Target, a DUF2914 domain-containing protein from Acetobacteraceae (possibly one domain of it): MQPKLRTARMTVYLADGEPSFTEECHVRLNPSTNGLEVIYTDHNGQEVAYQGAERGPGHWRLRCPQNGGEASLHAFPGSLIYEGWWVECGIEGMWRIAIDAESE
Starting binder, an antibody Fv with its two variable domains: VH: QVHLVQSGAEVKEPGSSVTVSCKASGGDFSNYRASWVRQAPGQGLEWMGGIVPTPGYSTSAQRFQGRVTFTADESTTTVYMDLSSLRSDDTAVYYCARTEWIVSWDDDPFTESMSSSWGQGTLVTVSS VL: EIVMTQSPATLSLSSGERATLSCRASRSIDGDLAWYQQKPGQAPRLLIYDASIRQTGFSARFAGSGSGTEFTLTISSLQSEDSAIYYCQQTDRSQKWTFGQGTKVEIK

In silico complex, binder last:
């Protein structure tokens, strides 16, 4: 059984001090292993996926095979917010990913 | 199972250039990172740099910047290391290595692991 | 730039003894550390990644531990086939690799 994709809002903070921006992404959390996947569309229209297992309580190290990117995210138990650093093709920054609340 | 086969040994004159190739079989070319590591006789391992073939992003160790270029040819599943301005202390075995994360997302439970494969090494001898 | 320092340079032990190899990073690399085994005339083999996760094909006698700046590789009962040079290697978020200088493990 595949975990369901959740819609999320990803705020991107670049290390060079440029203004932050927010875009849509999709998040899956595997309930058995607590594995995490973050999917977004890059500036070329290509689907990009960062994936990884939990390394400690509330901490994930993610890797992106498509571009060699890496990320380190954390969340409090029960939180819909994941945040942390990322690096991709020599560019680094921070993410704040807020999973949209489900209806009801 | 990924197998990496490197080009054969070379003897080069100082000041010349060398290209070492590394051909992969049995793997997905678009989802890995290739690294180049050399080892001078009796010495330890030295990272030279690497490339993510898609999208073609490369990095190099600072001591080789300006002398080394990494390229990839996806049609032949081959990556290349070009080292120029050779000198005697470039005599070494040059290895290519492929790493990738393997994720079994569709399995329950989710699993992940690292795959690492190394070529057989290519001896480059720089003589006077 | 991160410098990886291994100790001891050579570890000579009898078969069945416990081998302990140390690796220090010049700054924190969290758990982004790998160990490699290299036998004469062969390419290195990945032994441990993420500081403590053992590669398929290596005996449970091999165990990695540590985080931050200090890491340890332990071989719980040294066997003749474990005679090799062991390298630690970091890859931090700069996506560059650095190897330690190696620890040679010998059987007396």
């Amino acid at each position: 059984m595949q975990p369901k994709l959740r819609t999320a809002r990803m705020t991107v903070y670049l290390a060079d001090g440029e203004p932050s921006f927010t875009e849509e992404c999709h998040v899956r959390l595997n309930p058995s292993t607590n594995g995490l996947e973050v999917i977004y569309t890059d500036h070329n229209g290509q689907e990009v996926a960062y994936q990884g297992a939990e390394r400690g309580p509330g901490h994930w190290r993610l890797r992106c095979p498509q571009n060699g990117g890496e990320a380190s995210l954390h969340a409090f138990p029960g939180s819909l917010i994941y945040e942390g650093w990322w690096v991709e093709c020599g560019i680094e920054g921070m993410w704040r990913i807020a999973i949209d609340a489900e209806s009801e | 199972q990924v197998h990496l086969v490197q080009s054969g040994a070379e003897v080069k004159e100082p000041g010349s250039s060398v290209t070492v190739s590394c051909k992969a079989s049995g793997g997905d070319f678009s989802n890995y990172r290739a690294s180049w590591v050399r080892q001078a006789p009796g010495q330890g391992l030295e990272w030279m740099g690497g490339i993510v073939p898609t999208p073609g992003y490369s990095t190099s160790a600072q001591r080789f910047q300006g002398r080394v270029t990494f390229t990839a040819d996806e049609s032949t599943t081959t990556v290349y290391m070009d080292l120029s301005s050779l000198r005697s202390d470039d005599t070494a075995v040059y290895y290519c290595a492929r790493t990738e994360w393997i994720v079994s997302w569709d399995d329950d439970p989710f699993t992940e692991s690292m795959s690492s494969s190394w070529g057989q090494g290519t001896l480059v001898t720089v003589s006077s | 730039e991160i410098v990886m320092t291994q100790s001891p340079a050579t570890l000579s032990l009898s078969s069945g003894e416990r081998a302990t190899l140390s690796c220090r990073a010049s700054r924190s690399i969290d758990g982004d550390l790998a160990w490699y085994q290299q036998k004469p005339g062969q390419a290195p083999r990945l032994l441990i990644y993420d500081a403590s996760i053992r590669q398929t094909g290596f005996s449970a006698r091999f165990a990695g531990s540590g985080s931050g700046t200090e890491f340890t590789l332990t071989i719980s009962s040294l066997q003749s086939e474990d005679s090799a040079i062991y390298y630690c290697q970091q890859t931090d978020r700069s996506q560059k690799w650095t190897f330690g200088q190696g620890t040679k493990v010998e059987i007396k």

Everything said here about structure and binding was computed by models; none of it was measured in a laboratory. H: and L: mark the binder's heavy and light chains, residues without a prefix belong to the target, and numbering runs sequentially along each chain.

The site is a strand surface edged by loops. Its strands carry several arginines, including Arg28, Arg61 and Arg63, alongside Glu70, Trp85 and Val87, with Arg55 in a nearby loop. Other loops supply Met1 to Pro3, Ser32 and Thr33, Pro65 to Asn67, and Cys89 with Gly90. In the starting model, the heavy chain's CDR-H2 lay against Asn67, Gly68, Cys89 and Gly90, while its long CDR-H3 crossed the strands. The light chain placed L:Asp32 and L:Asp50 among the arginines, L:Arg93 against Trp85, and L:Gln95 by Gly68 and Val87.

### Trial 1: L:D30E

This edit lengthened an acidic side chain in CDR-L1. Predicted binding was essentially unchanged, so the working design stayed as it was. L:Asp30 had made no steady contact with the target, and L:Glu30 only grazed Arg61. The extra length probably brought the same negative charge no closer to a firm partner.

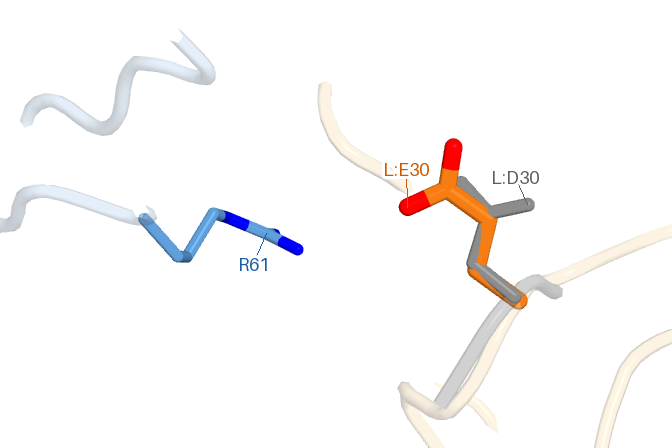
Close-up of L:D30E, with the old side chain in gray, the new one in orange and target residue Arg61 in blue. Dashes in these pictures mark polar contacts in a single prediction; the text goes by what most predictions agree on, which may be fewer bonds.

### Trial 2: H:P55V

In CDR-H2, valine replaced proline. The variant ranked higher and became the working design. H:Pro55 had packed on Asn67 and Cys89; H:Val55 kept only the Asn67 contact. Next to it, the side chain of H:Thr54 gained a hydrogen bond to the backbone of Gln66, and this new polar contact may have outweighed the lost packing.

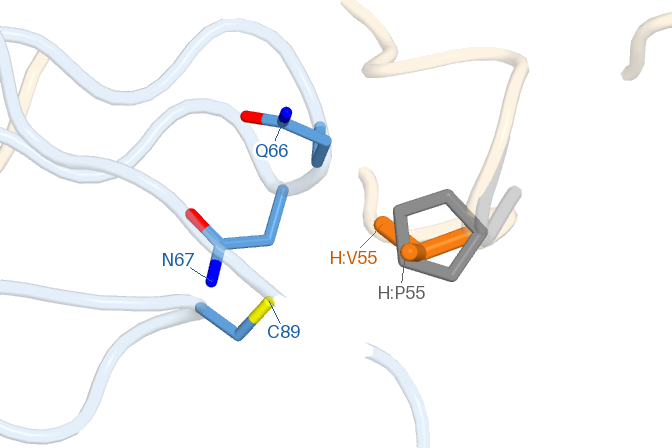
Close-up of H:P55V beside target residues Gln66, Asn67 and Cys89.

### Trial 3: H:Y57F

This CDR-H2 edit removed a hydroxyl and kept the ring. The model saw no real difference in binding, and the working design was retained. Both side chains packed on Cys89 and Gly90, but only H:Tyr57 also hydrogen-bonded to the backbone of Gly90. The aromatic ring probably does most of the work here.

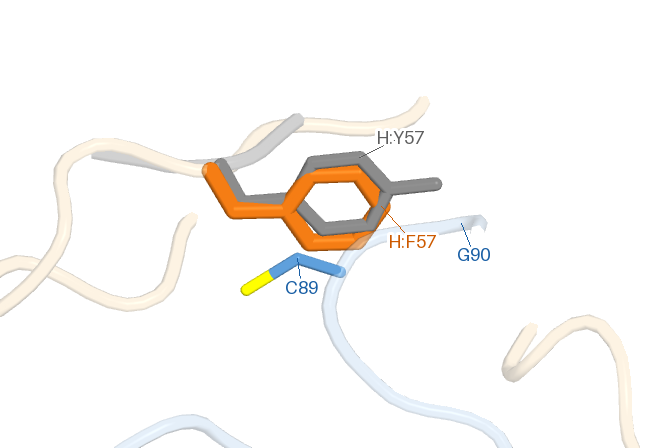
Close-up of H:Y57F beside target residues Cys89 and Gly90.

### Trial 4: H:V52W + H:W101F

One edit enlarged a CDR-H2 side chain, and the other exchanged one aromatic for a smaller one in CDR-H3. Together they outperformed the working design in silico and were carried forward. H:Val52 had packed on Asn67 and Gly68, whereas H:Trp52 packed on Gly68 alone. H:Trp101 had packed on Arg63, and H:Phe101 reached both Arg63 and Pro65. The backbone of H:Phe110 gained a hydrogen bond to Thr33 and L:Ile53 packed on Arg55, while the H:Thr54 bond to Gln66 was lost. Better nonpolar packing is a reasonable guess, but this trial cannot divide the credit.

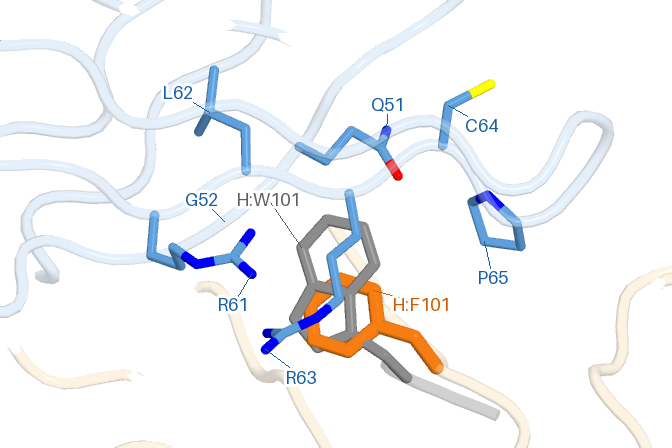
Close-up of H:W101F, with target residues Arg63, Pro65, Gln51 and Gly52 among those drawn.

### Trial 5: H:F101W + H:S113E

This pair put tryptophan back at position 101 and placed an acid at position 113, both in CDR-H3. The variant was expected to be a weaker binder, and the working design stood. H:Trp101 kept Arg63 but lost Pro65. Neither H:Ser113 nor H:Glu113 held a steady target contact. Also gone were the H:Phe110 backbone bond to Thr33 and the packing of H:Met114 on Arg63 and L:Asp50 on Arg55. The bulkier tryptophan may fit less well, though the change at 113 could have contributed.

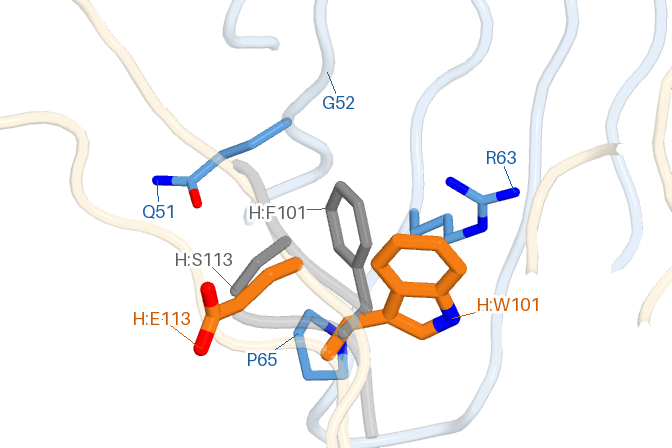
Close-up of H:F101W and H:S113E, with target residues Gln51, Gly52, Arg63 and Pro65.

### Trial 6: L:R93S

In CDR-L3, a small neutral serine replaced a long, positively charged arginine. The variant ranked far lower, and the edit was dropped. L:Arg93 had packed on Trp85; L:Ser93 made only passing contact with Arg63 and Glu70. The whole binder shifted, and H:Asn31 lost Pro65 and Gln66 while H:Phe101 lost Pro65. New contacts from H:Trp52 to Asn67 and from L:Ser94 to Glu70 did not compensate. Serine is probably too short to replace the arginine's contact with Trp85.

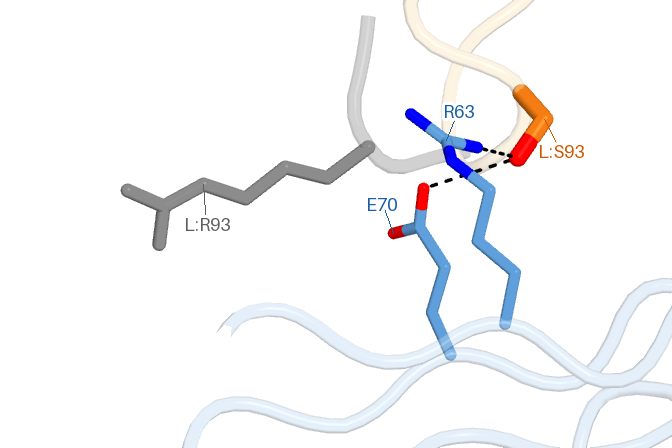
Close-up of L:R93S, with the old binder laid onto the new pose and target residues Arg63 and Glu70 drawn.

### Trial 7: H:P109S

Serine replaced proline in CDR-H3. By the model, the variant was more likely to bind, and it became the working design. H:Pro109 had packed on Thr33, while H:Ser109 sat only loosely near Asn30 and Thr33. Its neighbors gained instead: the backbone of H:Asp108 hydrogen-bonded to Ser32, and H:Phe110 packed on Gln51. Serine is less rigid than proline, which may have let the loop settle closer.

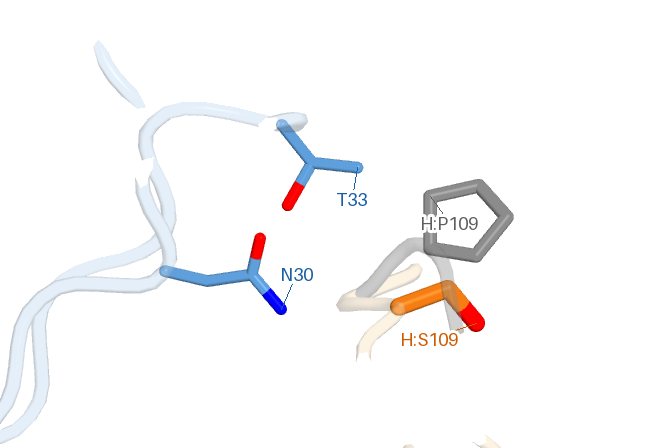
Close-up of H:P109S beside target residues Asn30 and Thr33.

### Trial 8: L:R93S

The serine edit at L:93 was tried again, now on the newer working design. Predicted binding was again greatly reduced, and the edit was not kept. L:Arg93 had packed on Trp85, and L:Ser93 had no steady target contact at all. H:Glu112 lost its hydrogen bond to the backbone of Ala53 and its salt bridge with Arg55. A new salt bridge from L:Asp32 to Arg55 was among the gains, but it was not enough. As before, serine's small size is the likeliest problem.

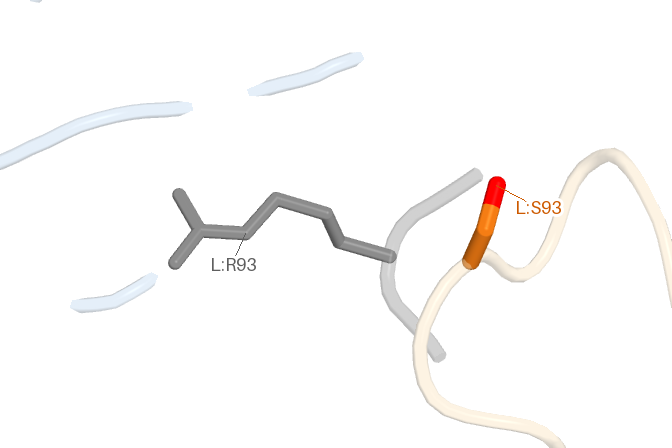
Close-up of L:R93S, with the old binder laid onto the new pose and no target residue close enough to be drawn.

### Trial 9: L:R93I

Here isoleucine, bulky but uncharged, took the same CDR-L3 position. It underperformed the working design in silico, by less than serine had, and was set aside. L:Ile93 kept the packing on Trp85 and added Arg61, Glu70 and Ala71. Elsewhere, H:Phe110 lost Gln51 and H:Met114 lost Arg63. Bulk appears to recover part of arginine's value, while a nonpolar side chain is a poor match for the charged residues nearby.

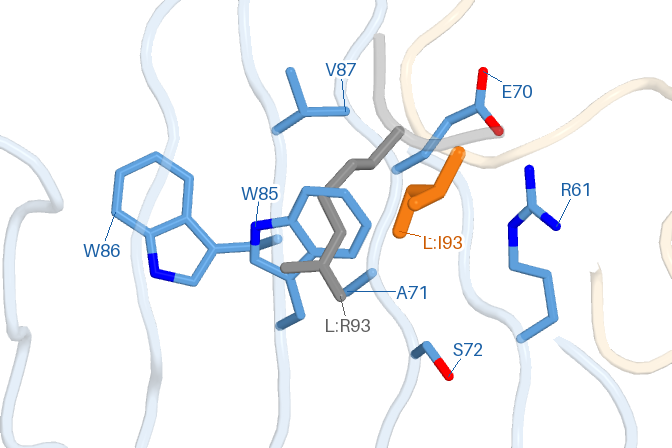
Close-up of L:R93I, with target residues Arg61, Glu70, Ala71 and Trp85 among those drawn.

### Trial 10: H:E112L

In CDR-H3, leucine replaced a glutamate. The variant was expected to be a stronger binder and became the working design. H:Glu112 had hydrogen-bonded to the backbone of Ala53 and formed a salt bridge with Arg55; H:Leu112 packed on Gly52 instead. Arg55 then gained a salt bridge from L:Asp30, which also hydrogen-bonded to His59, and H:Trp52 packed on Pro65. Some packing by H:Phe110, H:Met114 and L:Asp50 was lost. Leucine's nonpolar side chain probably suits Gly52, with L:Asp30 now answering Arg55's charge.

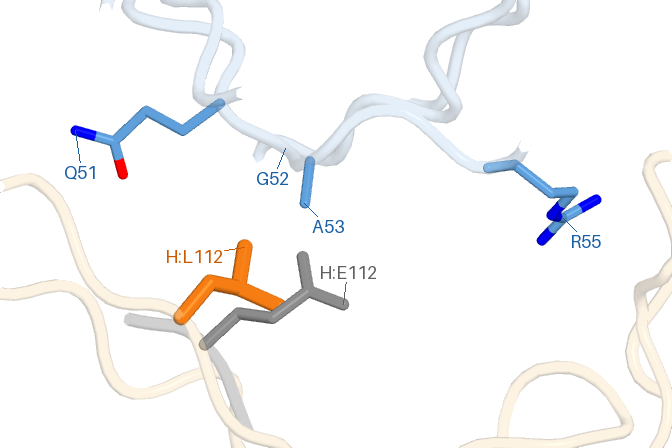
Close-up of H:E112L beside target residues Gln51, Gly52, Ala53 and Arg55.

### Trial 11: L:D30E + L:D92V

One edit lengthened the CDR-L1 acid, and the other removed an acid from CDR-L3. The pair ranked far lower, leaving the working design in place. L:Asp30 had bonded to Arg55 and His59, while L:Asp92 only brushed Arg61. With both edits the model could not place the binder reliably, so there are no new contacts to interpret. Losing negative charge near arginines may have hurt, but the pair alone does not say which edit mattered.

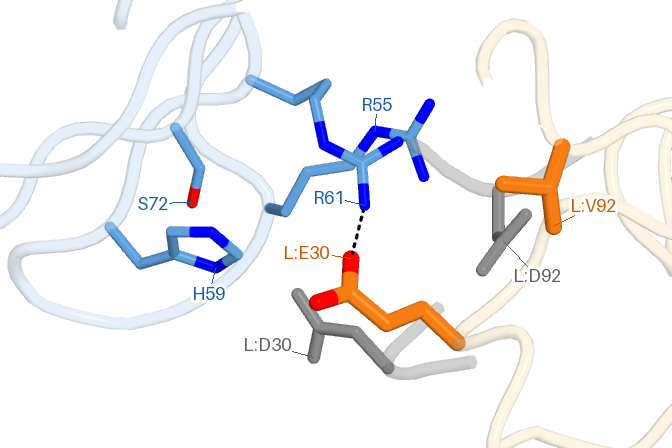
Close-up of L:D30E and L:D92V, with target residues Arg55, His59, Arg61 and Ser72.

### Trial 12: H:N31L

A nonpolar leucine replaced asparagine in CDR-H1. The model made this variant much less likely to bind, and it was rejected. H:Asn31 had hydrogen-bonded to Gln66; H:Leu31 held nothing steadily. H:Trp52 lost Pro65, H:Phe110 lost Asn30, and a backbone-to-backbone bond between H:Asp107 and Gln2 disappeared. Leucine's side chain cannot hydrogen-bond, a likely reason for the loss beside polar Gln66.

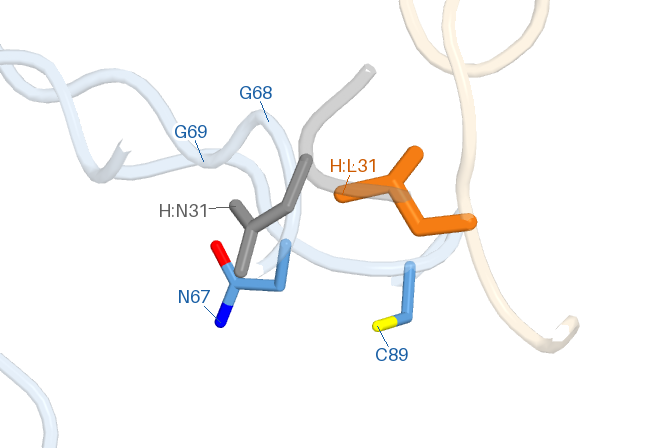
Close-up of H:N31L, with the old binder laid onto the new pose and target residues Asn67, Gly68, Gly69 and Cys89 drawn.

### Trial 13: L:D92V

This trial tested the CDR-L3 valine alone. Predicted binding fell sharply, and the working design was kept. L:Asp92 had only a slight contact with Arg61, and with L:Val92 the model again found no dependable placement. The valine was therefore damaging by itself, perhaps because it removed a negative charge near Arg61, although so slight a contact hardly accounts for so large a drop.

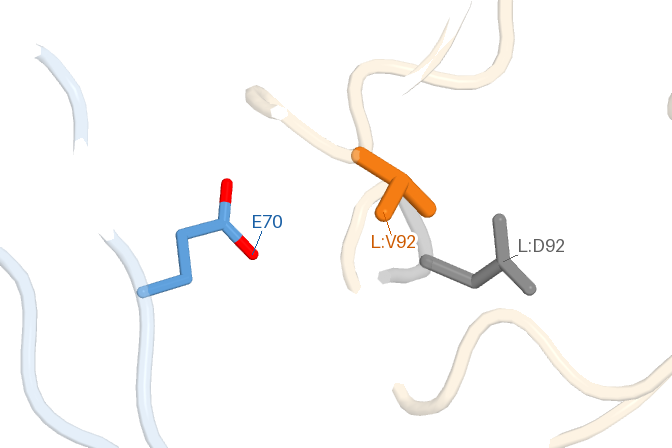
Close-up of L:D92V with target residue Glu70.

### Trial 14: H:Y32F

This CDR-H1 edit removed only a hydroxyl. Even so, the variant ranked far lower and was not adopted. H:Tyr32 had barely met Pro65, and no trustworthy pose emerged for H:Phe32. The contacts do not explain the result; the hydroxyl may matter within the antibody itself.

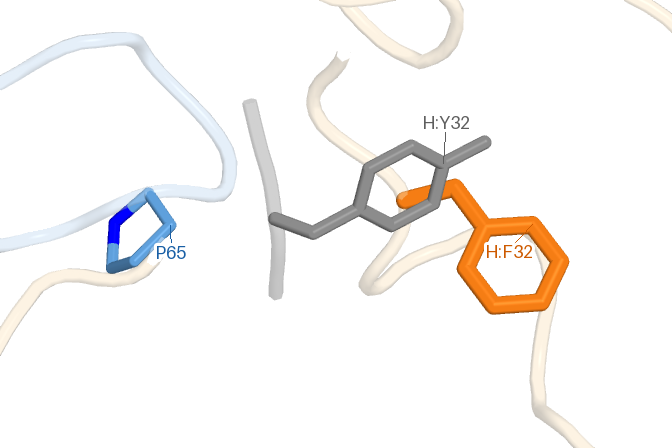
Close-up of H:Y32F, with the variant laid onto the earlier design's pose and target residue Pro65 drawn.

### Trial 15: L:Q95R

Arginine replaced glutamine in CDR-L3. It was expected to be a much weaker binder, and the edit went no further. L:Gln95 had hydrogen-bonded to the backbone of Gly68 and to Glu70, and had packed on Glu70 and Val87. L:Arg95 kept the Gly68 bond and formed a salt bridge with Glu70, but lost the packing. H:Trp52 also lost Pro65, and L:Asp30 lost His59. The larger, charged side chain probably fits this spot poorly despite its new salt bridge.

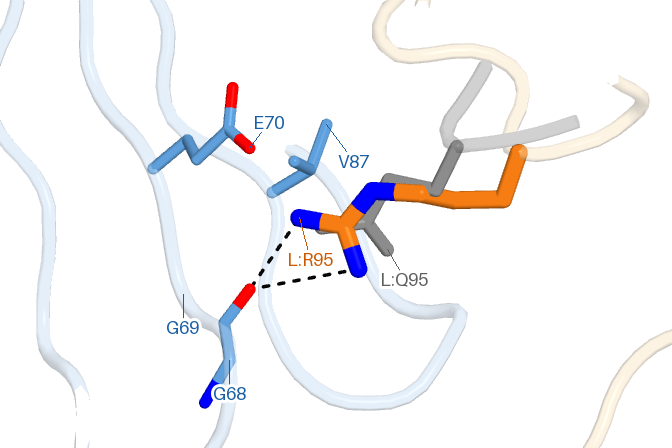
Close-up of L:Q95R beside target residues Gly68, Gly69, Glu70 and Val87.

### Trial 16: H:N31D + H:V103F

An acid replaced asparagine in CDR-H1, and a larger aromatic replaced valine in CDR-H3. The combination greatly underperformed in silico, and the working design remained. H:Asn31 had bonded to Gln66 and H:Val103 had packed on Gln51. The model gave no reliable placement for the new pair. Added charge at one site or added bulk at the other could be responsible; the trial does not separate them.

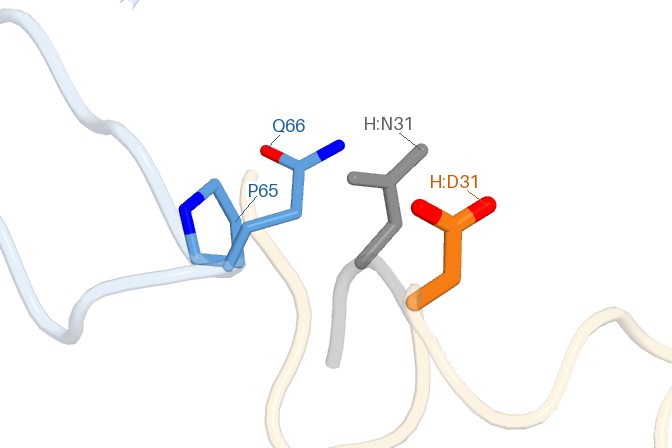
Close-up of H:N31D, with the variant laid onto the earlier design's pose and target residues Pro65 and Gln66 drawn.

### Trial 17: H:Y57E + L:D50N

One edit put an acid in place of an aromatic in CDR-H2, and the other neutralized an acid in CDR-L2. Predicted binding was far poorer, and neither edit was kept. H:Tyr57 had packed on Cys89 and Gly90 and bonded to the Gly90 backbone; H:Glu57 packed on Cys89 only. L:Asp50 had formed salt bridges with Arg55 and Arg63, while L:Asn50 scarcely met Arg55. New bonds from L:Gln95 to the backbones of Cys89 and Gly90 did not make up the difference. Loss of the ring and loss of the charge are both plausible causes.

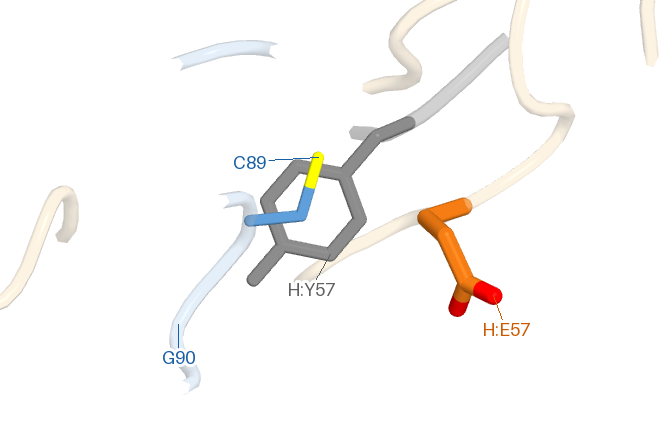
Close-up of H:Y57E beside target residues Cys89 and Gly90.

### The final design

The best design overall was the one from trial 10, carrying H:V52W, H:P55V, H:W101F, H:P109S and H:E112L. It ranked far higher than the starting binder, and its interface was modelled with confidence.

Final binder: VH: QVHLVQSGAEVKEPGSSVTVSCKASGGDFSNYRASWVRQAPGQGLEWMGGIWPTVGYSTSAQRFQGRVTFTADESTTTVYMDLSSLRSDDTAVYYCARTEFIVSWDDDSFTLSMSSSWGQGTLVTVSS VL: EIVMTQSPATLSLSSGERATLSCRASRSIDGDLAWYQQKPGQAPRLLIYDASIRQTGFSARFAGSGSGTEFTLTISSLQSEDSAIYYCQQTDRSQKWTFGQGTKVEIK

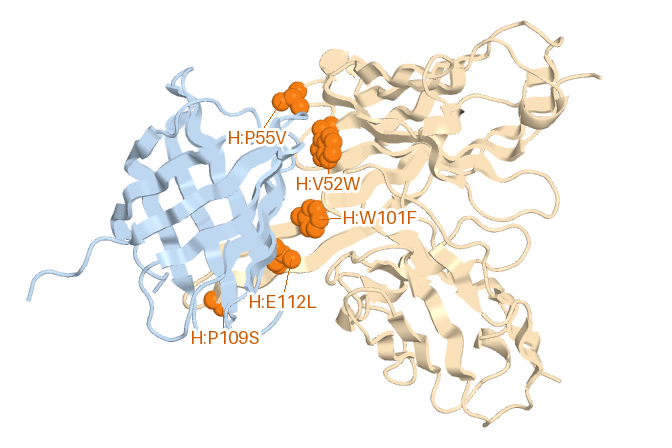
The whole final complex, with the target in pale blue, the binder in pale orange and the side chains that differ from the start as orange spheres.

### What this target wants from a binder

The predictions favor acidic light-chain residues facing the target's arginines. In the final model L:Asp30, L:Asp32 and L:Asp50 all form salt bridges with Arg55, and the last two also reach Arg61 or Arg63. L:Asp92 is best left alone, since valine there was harmful by itself. The case for L:Asp50 is less certain, because its replacement was tested only alongside another edit.

At L:93, next to Trp85 and Glu92, a long, positively charged side chain is favored: isoleucine was worse and serine much worse. At L:95, neutral glutamine suits Gly68, Glu70 and Val87 better than arginine.

On the heavy chain, position 57 favors an aromatic ring against Cys89 and Gly90, with or without the hydroxyl; glutamate looks risky, though it was tested only in a pair. Position 31 favors asparagine near Gln66 over leucine, and aspartate remains unresolved. H:Tyr32 should keep its hydroxyl, for reasons the contacts do not show.

Valine at 55, serine at 109 and leucine at 112 were each favored individually. Tryptophan at 52 and phenylalanine at 101 were favored as a pair, and the later return to tryptophan at 101 fared worse, but with another edit present.

The main things to avoid are removing negative charge near the arginines, shortening L:Arg93, and assuming that a new salt bridge will repay lost packing.